Interviewer: Which surface of the target, a DUF4430 domain-containing protein from Clostridia, does this 88-residue minibinder cover?

The target is: MDRKKTLGFAALFIVAVIAADYLQNGREMSVYNSRSLTAGAIKQEHLIVVVNRLYIPDKMDCAREIVRKCRENDFSNIRFSYDYGIPNELHAAIYLSEHDVKRGKPVFTLSYTVKGGTLTDYNIVDNPQEFELVIE

The starting binder is: GLVIVTQNERDEDDKNIRITGEYEGDAPDFPKPLNGVATEEDIEDFLDQFLALAEPDADIPIIVEADDDELAERARRLARAALRRARQ

This is the structural model for those sequences.
Amino acid sequence: MDRKKTLGFAALFIVAVIAADYLQNGREMSVYNSRSLTAGAIKQEHLIVVVNRLYIPDKMDCAREIVRKCRENDFSNIRFSYDYGIPNELHAAIYLSEHDVKRGKPVFTLSYTVKGGTLTDYNIVDNPQEFELVIE
Amino acid sequence: GLVIVTQNERDEDDKNIRITGEYEGDAPDFPKPLNGVATEEDIEDFLDQFLALAEPDADIPIIVEADDDELAERARRLARAALRRARQ
Repeated sequence: MDRKKTLGFAALFIVAVIAADYLQNGREMSVYNSRSLTAGAIKQEHLIVVVNRLYIPDKMDCAREIVRKCRENDFSNIRFSYDYGIPNELHAAIYLSEHDVKRGKPVFTLSYTVKGGTLTDYNIVDNPQEFELVIE
Repeated sequence: GLVIVTQNERDEDDKNIRITGEYEGDAPDFPKPLNGVATEEDIEDFLDQFLALAEPDADIPIIVEADDDELAERARRLARAALRRARQ
């Protein structure tokens, strides 16, 4: 292999590494859409979340980060209004990209609900120790 | 009991649309999954599903908010049309 082909392959590899790093680590996750329901003591939040990554190495860590962003209202592209009450149920479907949302196949789903039921005074912000996080 | 449902969507320009409705009744199952970029057809489908949960002659306030006035007015037009369909 001559020097020009070797340099070309090396340059291509460096570009590929930079691109892969950006695609995996350089984009923020976002809320694609959401639906909230308030009915008496029930306050549910349903999300479609796009992580904007090539893959999710640890689904539970990803789920915990999504829960944290909901608890702290820390998504960059949406701010939840808690004027109707802070949620006591959180449900999300998680996708790698917006393209995958249109295909309808999430990587996983999560539920963040009160241990033993949702008809309590607890909420996701004030009482995180009373909630359990389940992924499927 | 009193049920409040808020749907947040994004249009093609990544602008938020928020539609809130209130009705007296049972908590809904969410029969249509949240997916896709919100088109006028998606908004109409949501509104038709939402209004089908309420009693036909109930007074149903629908509040529309959006990132700009033109988008909000388009969404309000769709909400009024959906309400007329439900009242027939």

Designer: It covers an exposed strand, roughly Tyr32 to Ala39 of the target. The binder's first strand pairs with it through backbone hydrogen bonds, and a long binder loop lies alongside. All structures and binding outcomes here are computed predictions, not laboratory measurements. Each mutant is compared with the baseline, the best design so far.

Interviewer: What does p.Arg10Leu do in the binder's first strand?

Designer: Arg10 rests against the target's Tyr32, hydrogen-bonds to its backbone and forms a salt bridge with target Glu98. With leucine, the modelled interface deteriorates. No reliable pose emerges, plausibly because a hydrocarbon side chain cannot replace those polar links.

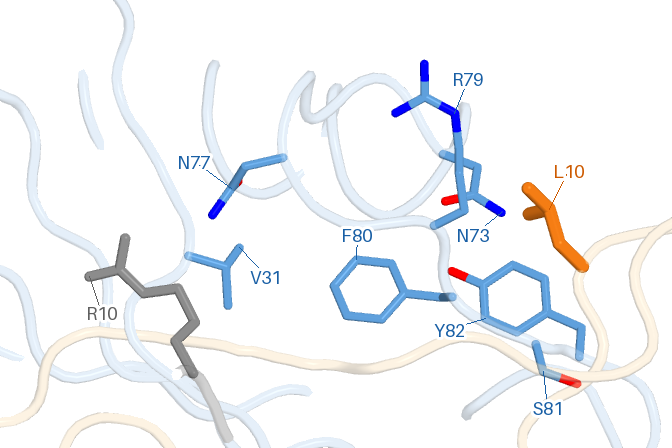
The site of p.Arg10Leu is overlaid on the baseline pose, with the old side chain gray, the new one orange and target residues, including Val31, Asn77 and Arg79, blue. Here and below, any dashes link polar atoms that lie close in one sampled model; the text counts only contacts that most of the models share.

Interviewer: And p.Val3Glu, on the same strand?

Designer: Val3 sits against the target's Ala39. The modelled interface deteriorates, and the binder's placement becomes uncertain. A charged group probably suits this small nonpolar contact poorly.

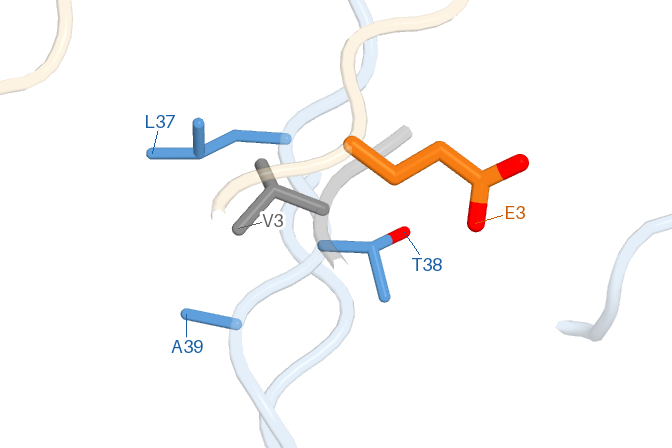
The substitution p.Val3Glu appears beside target Leu37, Thr38 and Ala39.

Interviewer: What about p.Asn8Ser?

Designer: Asn8 bonds to the target's Ser34 through both backbone and side chain, and also touches target Ile78. Shortening it makes the modelled interface deteriorate. There is no dependable pose to inspect, but serine may lack the reach for those side-chain contacts.

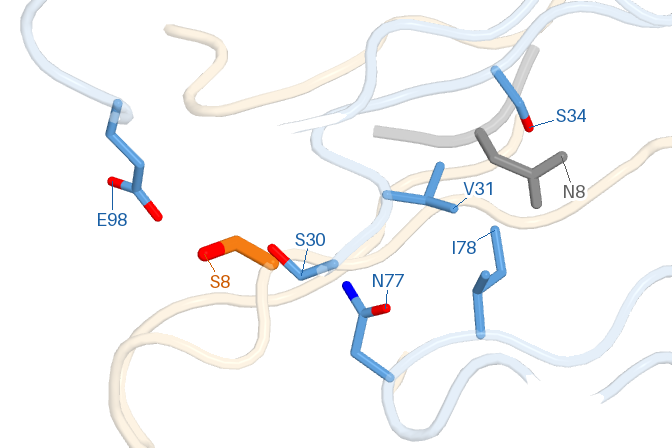
Overlaid on the baseline pose, p.Asn8Ser is shown with target residues including Ser34, Asn77 and Ile78.

Interviewer: How does p.Asn35Pro fare in the binder's loop?

Designer: Asn35 only grazes the target's Tyr32, Asn33, Ile48 and Val101. Here the modelled interface improves, and this mutant becomes the baseline. Proline settles against target Val101, although binder Gln7 loses its hydrogen bond to the target's Ser34 backbone. The ring may steady the loop while offering a nonpolar surface.

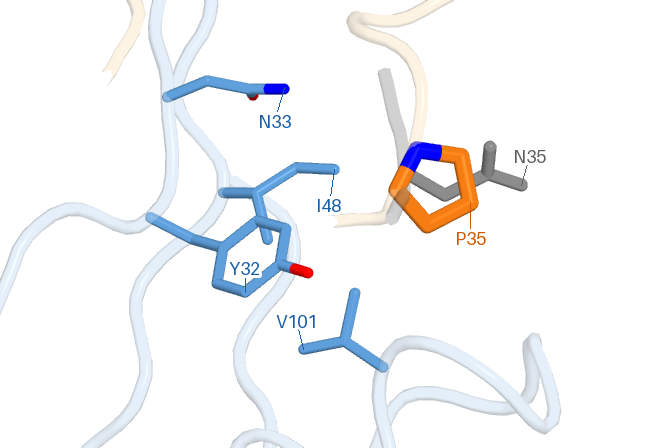
Target Tyr32, Asn33, Ile48 and Val101 are drawn around p.Asn35Pro.

Interviewer: What happens with p.Leu2Phe/p.Glu9Ala?

Designer: Both lie in the first strand, where Leu2 brushes target Thr38, Ala39 and Gly40, and Glu9 now only skims target Asn33. The modelled interface deteriorates sharply, leaving no trustworthy pose. Such light contacts do not explain the loss, and neither substitution can be blamed alone.

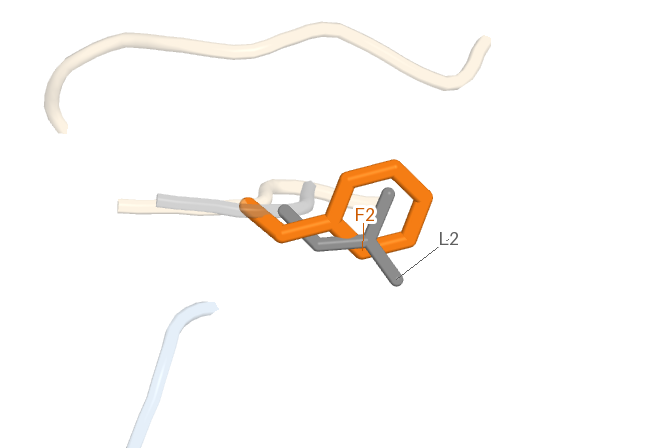
The substitution p.Leu2Phe is shown with no target residue close enough to draw.

Interviewer: And p.Ala81Leu, in the binder's second helix?

Designer: Ala81 has no stable contact with the target. The modelled interface is essentially unchanged, so alanine stays. Leucine finds no partner either, and the loss of packing between binder Asn8 and target Ser34 has no evident cost.

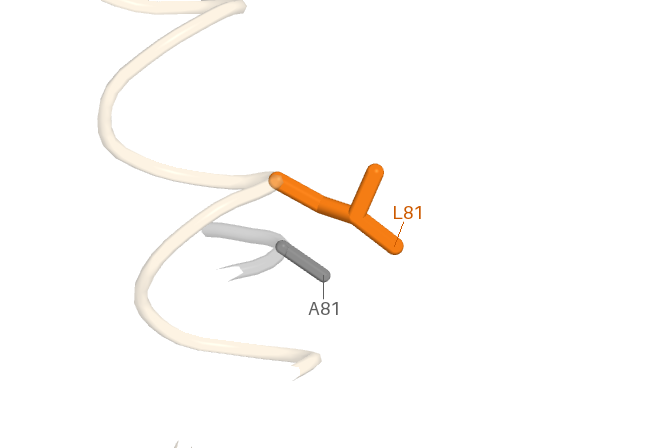
The view of p.Ala81Leu has no target residue within drawing range.

Interviewer: What comes of p.Glu9Phe/p.Lys32Asp?

Designer: Glu9 lightly touches target Asn33, while Lys32, in the binder's loop, makes no lasting contact. Together the substitutions improve the modelled interface, and both enter the baseline. Phe9 still only grazes Asn33, and Asp32 just reaches target Arg35. Elsewhere, binder Arg10 gains packing against target Tyr32 and binder Pro35 gains a backbone hydrogen bond to target Asn33, while binder Asn8 loses packing on target Ser34. Swapping a positive charge for a negative one near Arg35 may help, but neither substitution is tested alone.

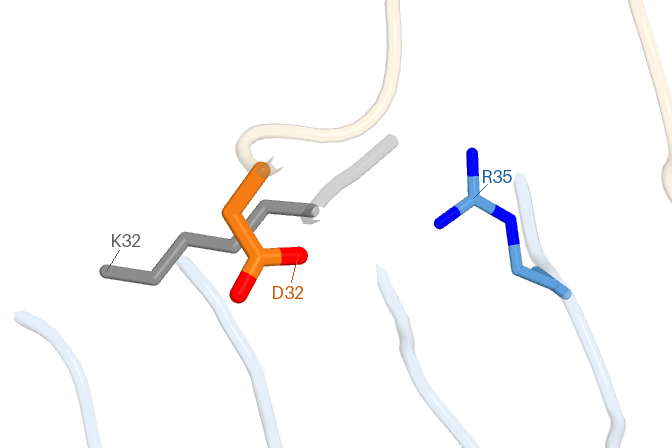
The substitution p.Lys32Asp is shown near target Arg35, with the old binder overlaid on the new pose.

Interviewer: What does the charge reversal p.Asp14Arg do?

Designer: Asp14, on the binder's second strand, lies near the similarly charged target Glu98. The modelled interface stays about level, and the substitution is not kept. Arginine does form a salt bridge with Glu98, but such a pair may gain little over contact with water.

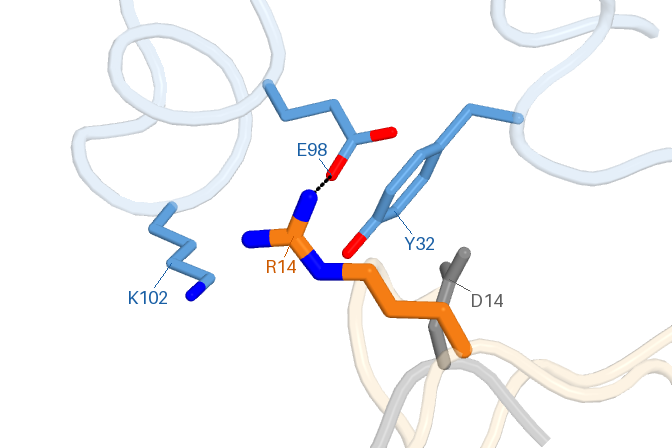
Target Tyr32, Glu98 and Lys102 accompany p.Asp14Arg.

Interviewer: How about p.Val3Ser/p.Phe30Gln?

Designer: Val3 meets target Ala39, and Phe30, in the loop, leans on target Arg35. With this pair the modelled interface deteriorates. Ser3 merely brushes target Thr38 and Ala39, and Gln30 holds no steady contact. Lost nonpolar packing is the likely cause, though each position's share is unknown.

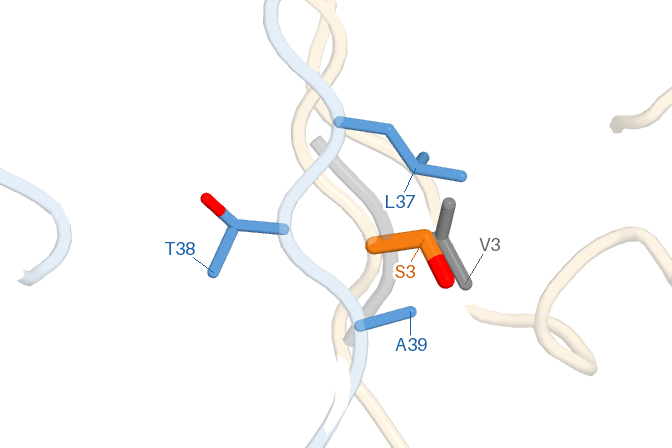
The substitution p.Val3Ser is drawn with target Leu37, Thr38 and Ala39.

Interviewer: And p.Leu53Gly, in the binder's first helix?

Designer: Leu53 makes no sustained contact with the target. The modelled interface improves greatly, making this mutant the baseline. Glycine makes no such contact either, so contacts do not explain the gain. An indirect change in how the binder folds is possible, but that is conjecture, especially as glycine usually destabilizes helices.

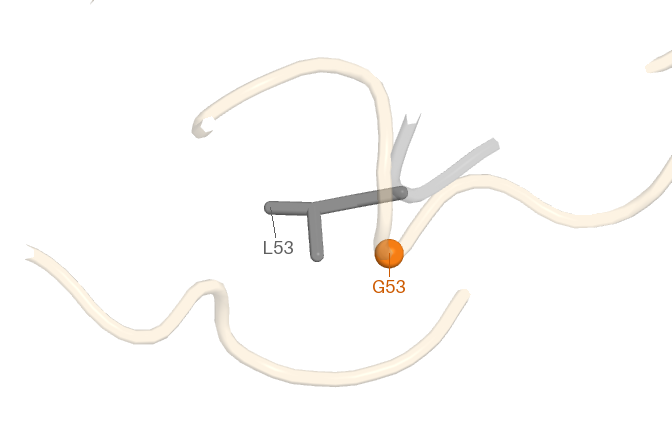
The site of p.Leu53Gly appears with no target residue near enough to show.

Interviewer: Back in the loop, what does p.Gly36Asp do?

Designer: Gly36 makes a backbone hydrogen bond to target Asn33. The modelled interface deteriorates with aspartate, which trades that bond for packing against target Tyr32, Val101 and Lys102. A carboxylate may be costly to shield from water in this partly nonpolar spot, despite the nearby lysine.

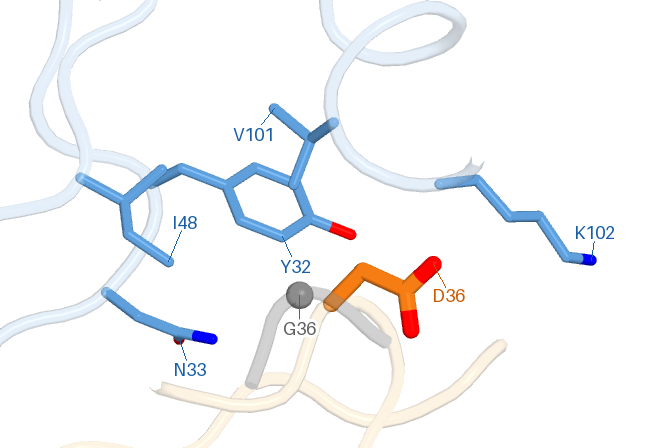
Target Tyr32, Asn33, Ile48, Val101 and Lys102 surround p.Gly36Asp.

Interviewer: And p.Gly36Tyr at the same position?

Designer: It replaces the same glycine, with its backbone bond to target Asn33. This time the modelled interface holds roughly steady, and glycine stays. Tyrosine also gives up the bond but lies against target Ile48 and Val101, which may compensate. Bulk alone therefore seems not to be aspartate's problem.

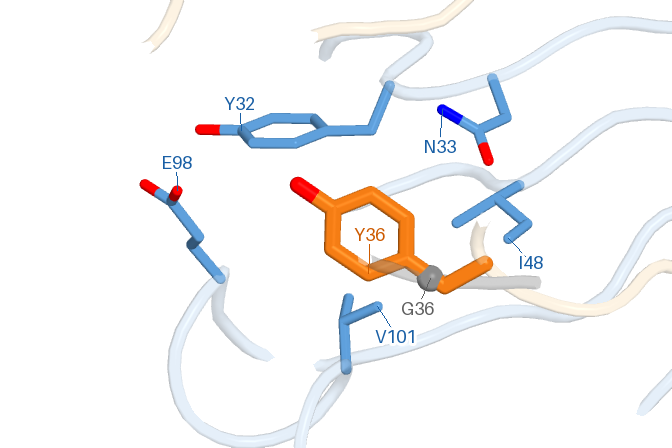
The substitution p.Gly36Tyr appears among target Tyr32, Asn33, Ile48, Glu98 and Val101.

Interviewer: What about p.Glu55Asp?

Designer: Glu55 sits in a binder loop without a steady target partner. There is no appreciable change in the modelled interface, and the baseline stands. Aspartate keeps the charge and likewise finds no partner, which probably explains the result.

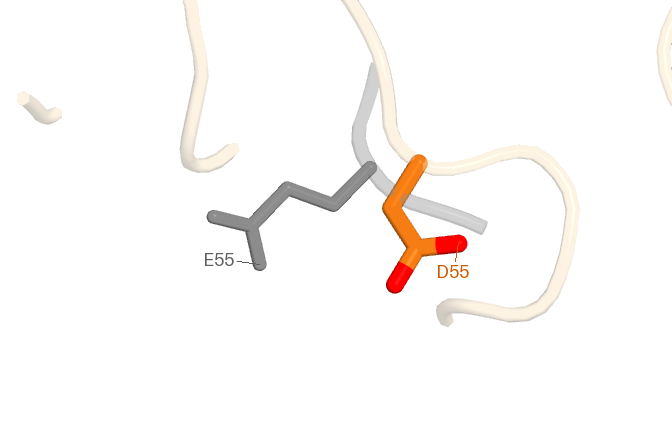
No target residue lies close enough to be drawn with p.Glu55Asp.

Interviewer: How does p.Pro35Leu turn out?

Designer: Pro35 has a backbone hydrogen bond to target Asn33. On replacing it, the modelled interface deteriorates. Leucine reaches target Ile48, but the bond disappears. Since proline outperforms both asparagine and leucine, its constraint on the backbone probably matters more than nonpolar surface alone.

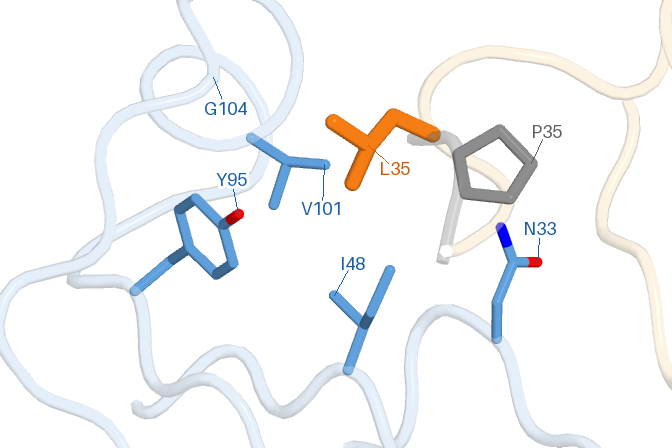
The site of p.Pro35Leu is shown with target residues including Asn33, Ile48 and Val101.

Interviewer: What happens with p.Arg10Leu/p.Pro28Phe?

Designer: Arg10 now bonds to the backbone of target Val31 and Tyr32, rests on Tyr32 and pairs with Glu98. Pro28, in the binder's loop, sits against target Leu37. The modelled interface deteriorates severely. Leu10 only skims target Val31, Tyr32 and Asn77, and Phe28 has no stable contact. Binder Val37 gains a backbone bond to target Tyr32 but leaves target Lys102, and binder Leu34 loses target Leu47. Losing the arginine's polar links probably contributes, given the earlier p.Arg10Leu mutant, but the pair does not reveal how much.

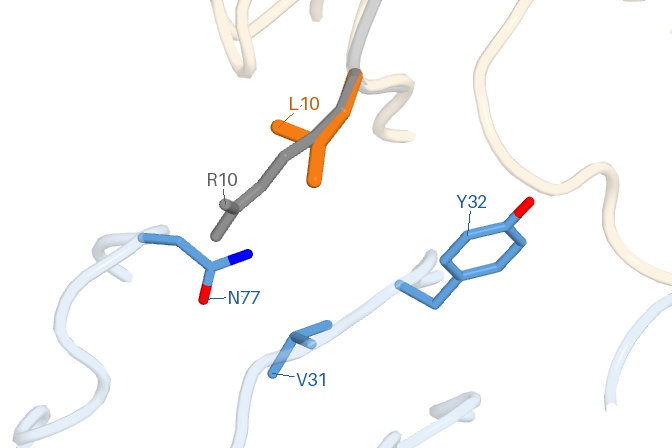
With the old binder overlaid on the new pose, p.Arg10Leu is shown beside target Val31, Tyr32 and Asn77.

Interviewer: And p.Pro28Ile?

Designer: This replaces only the proline resting on target Leu37. The modelled interface deteriorates by a wide margin. Isoleucine scarcely reaches Leu37, and binder Leu34 loses its packing against target Asn33. Both replacements for Pro28 are nonpolar yet lose the close contact, suggesting that proline shapes the loop to fit here.

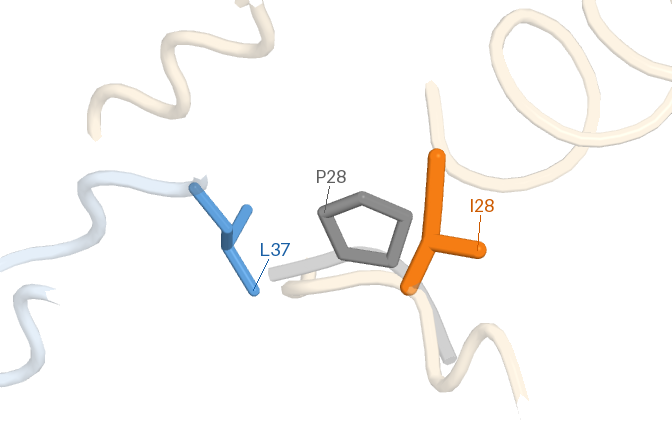
The substitution p.Pro28Ile is drawn next to target Leu37.

Interviewer: Which design comes out best overall?

Designer: The one carrying p.Glu9Phe/p.Lys32Asp/p.Asn35Pro/p.Leu53Gly. Its modelled interface improves greatly over the start and is predicted with confidence.

Its sequence is: GLVIVTQNFRDEDDKNIRITGEYEGDAPDFPDPLPGVATEEDIEDFLDQFLAGAEPDADIPIIVEADDDELAERARRLARAALRRARQ

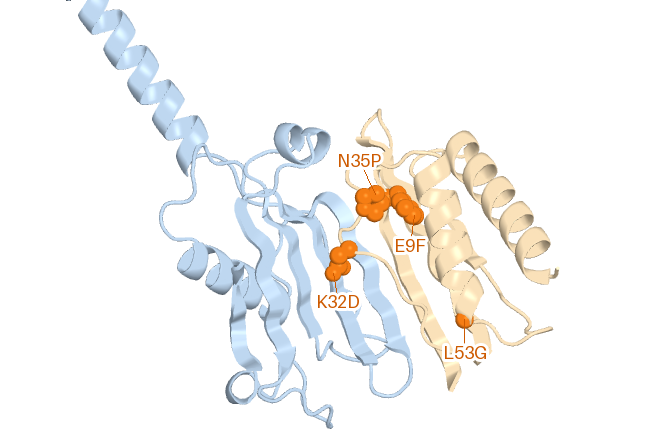
The whole final complex shows the target in pale blue and the binder in pale orange, with side chains that differ from the start as orange spheres.

Interviewer: So what does this target want from a binder?

Designer: The predictions favor a paired strand, with binder Ile4, Thr6 and Asn8 bonding backbone to backbone with target Thr38, Ser36 and Ser34. Along it, they favor nonpolar side chains at binder Val3, Ile4 and Val5, facing target Ala39, Tyr84 and Leu37. Polar ones follow: the amides of binder Gln7 and Asn8 for target Arg35 and Ser34, and a long, positive Arg10 for the target's backbone and Glu98.

In the binder's loop, they favor prolines at 28 and 35, an aromatic Phe30 against target Arg35, and a nonpolar Leu34 spanning the target strands around Arg35 and Leu47, with glycine or tyrosine at binder position 36. Ile4 through Gln7 and Leu34 are supported by their contacts only, as no mutant changes them. Binder Phe9 and Asp32 are favored as a pair, and Gly53 for reasons the contacts leave open.

The predictions give no reward for an extra salt bridge from binder position 14. They weigh against negative charge at binder positions 3 and 36, shortening Asn8, making position 10 nonpolar, and trading Pro28 or Pro35 for a larger hydrophobic residue.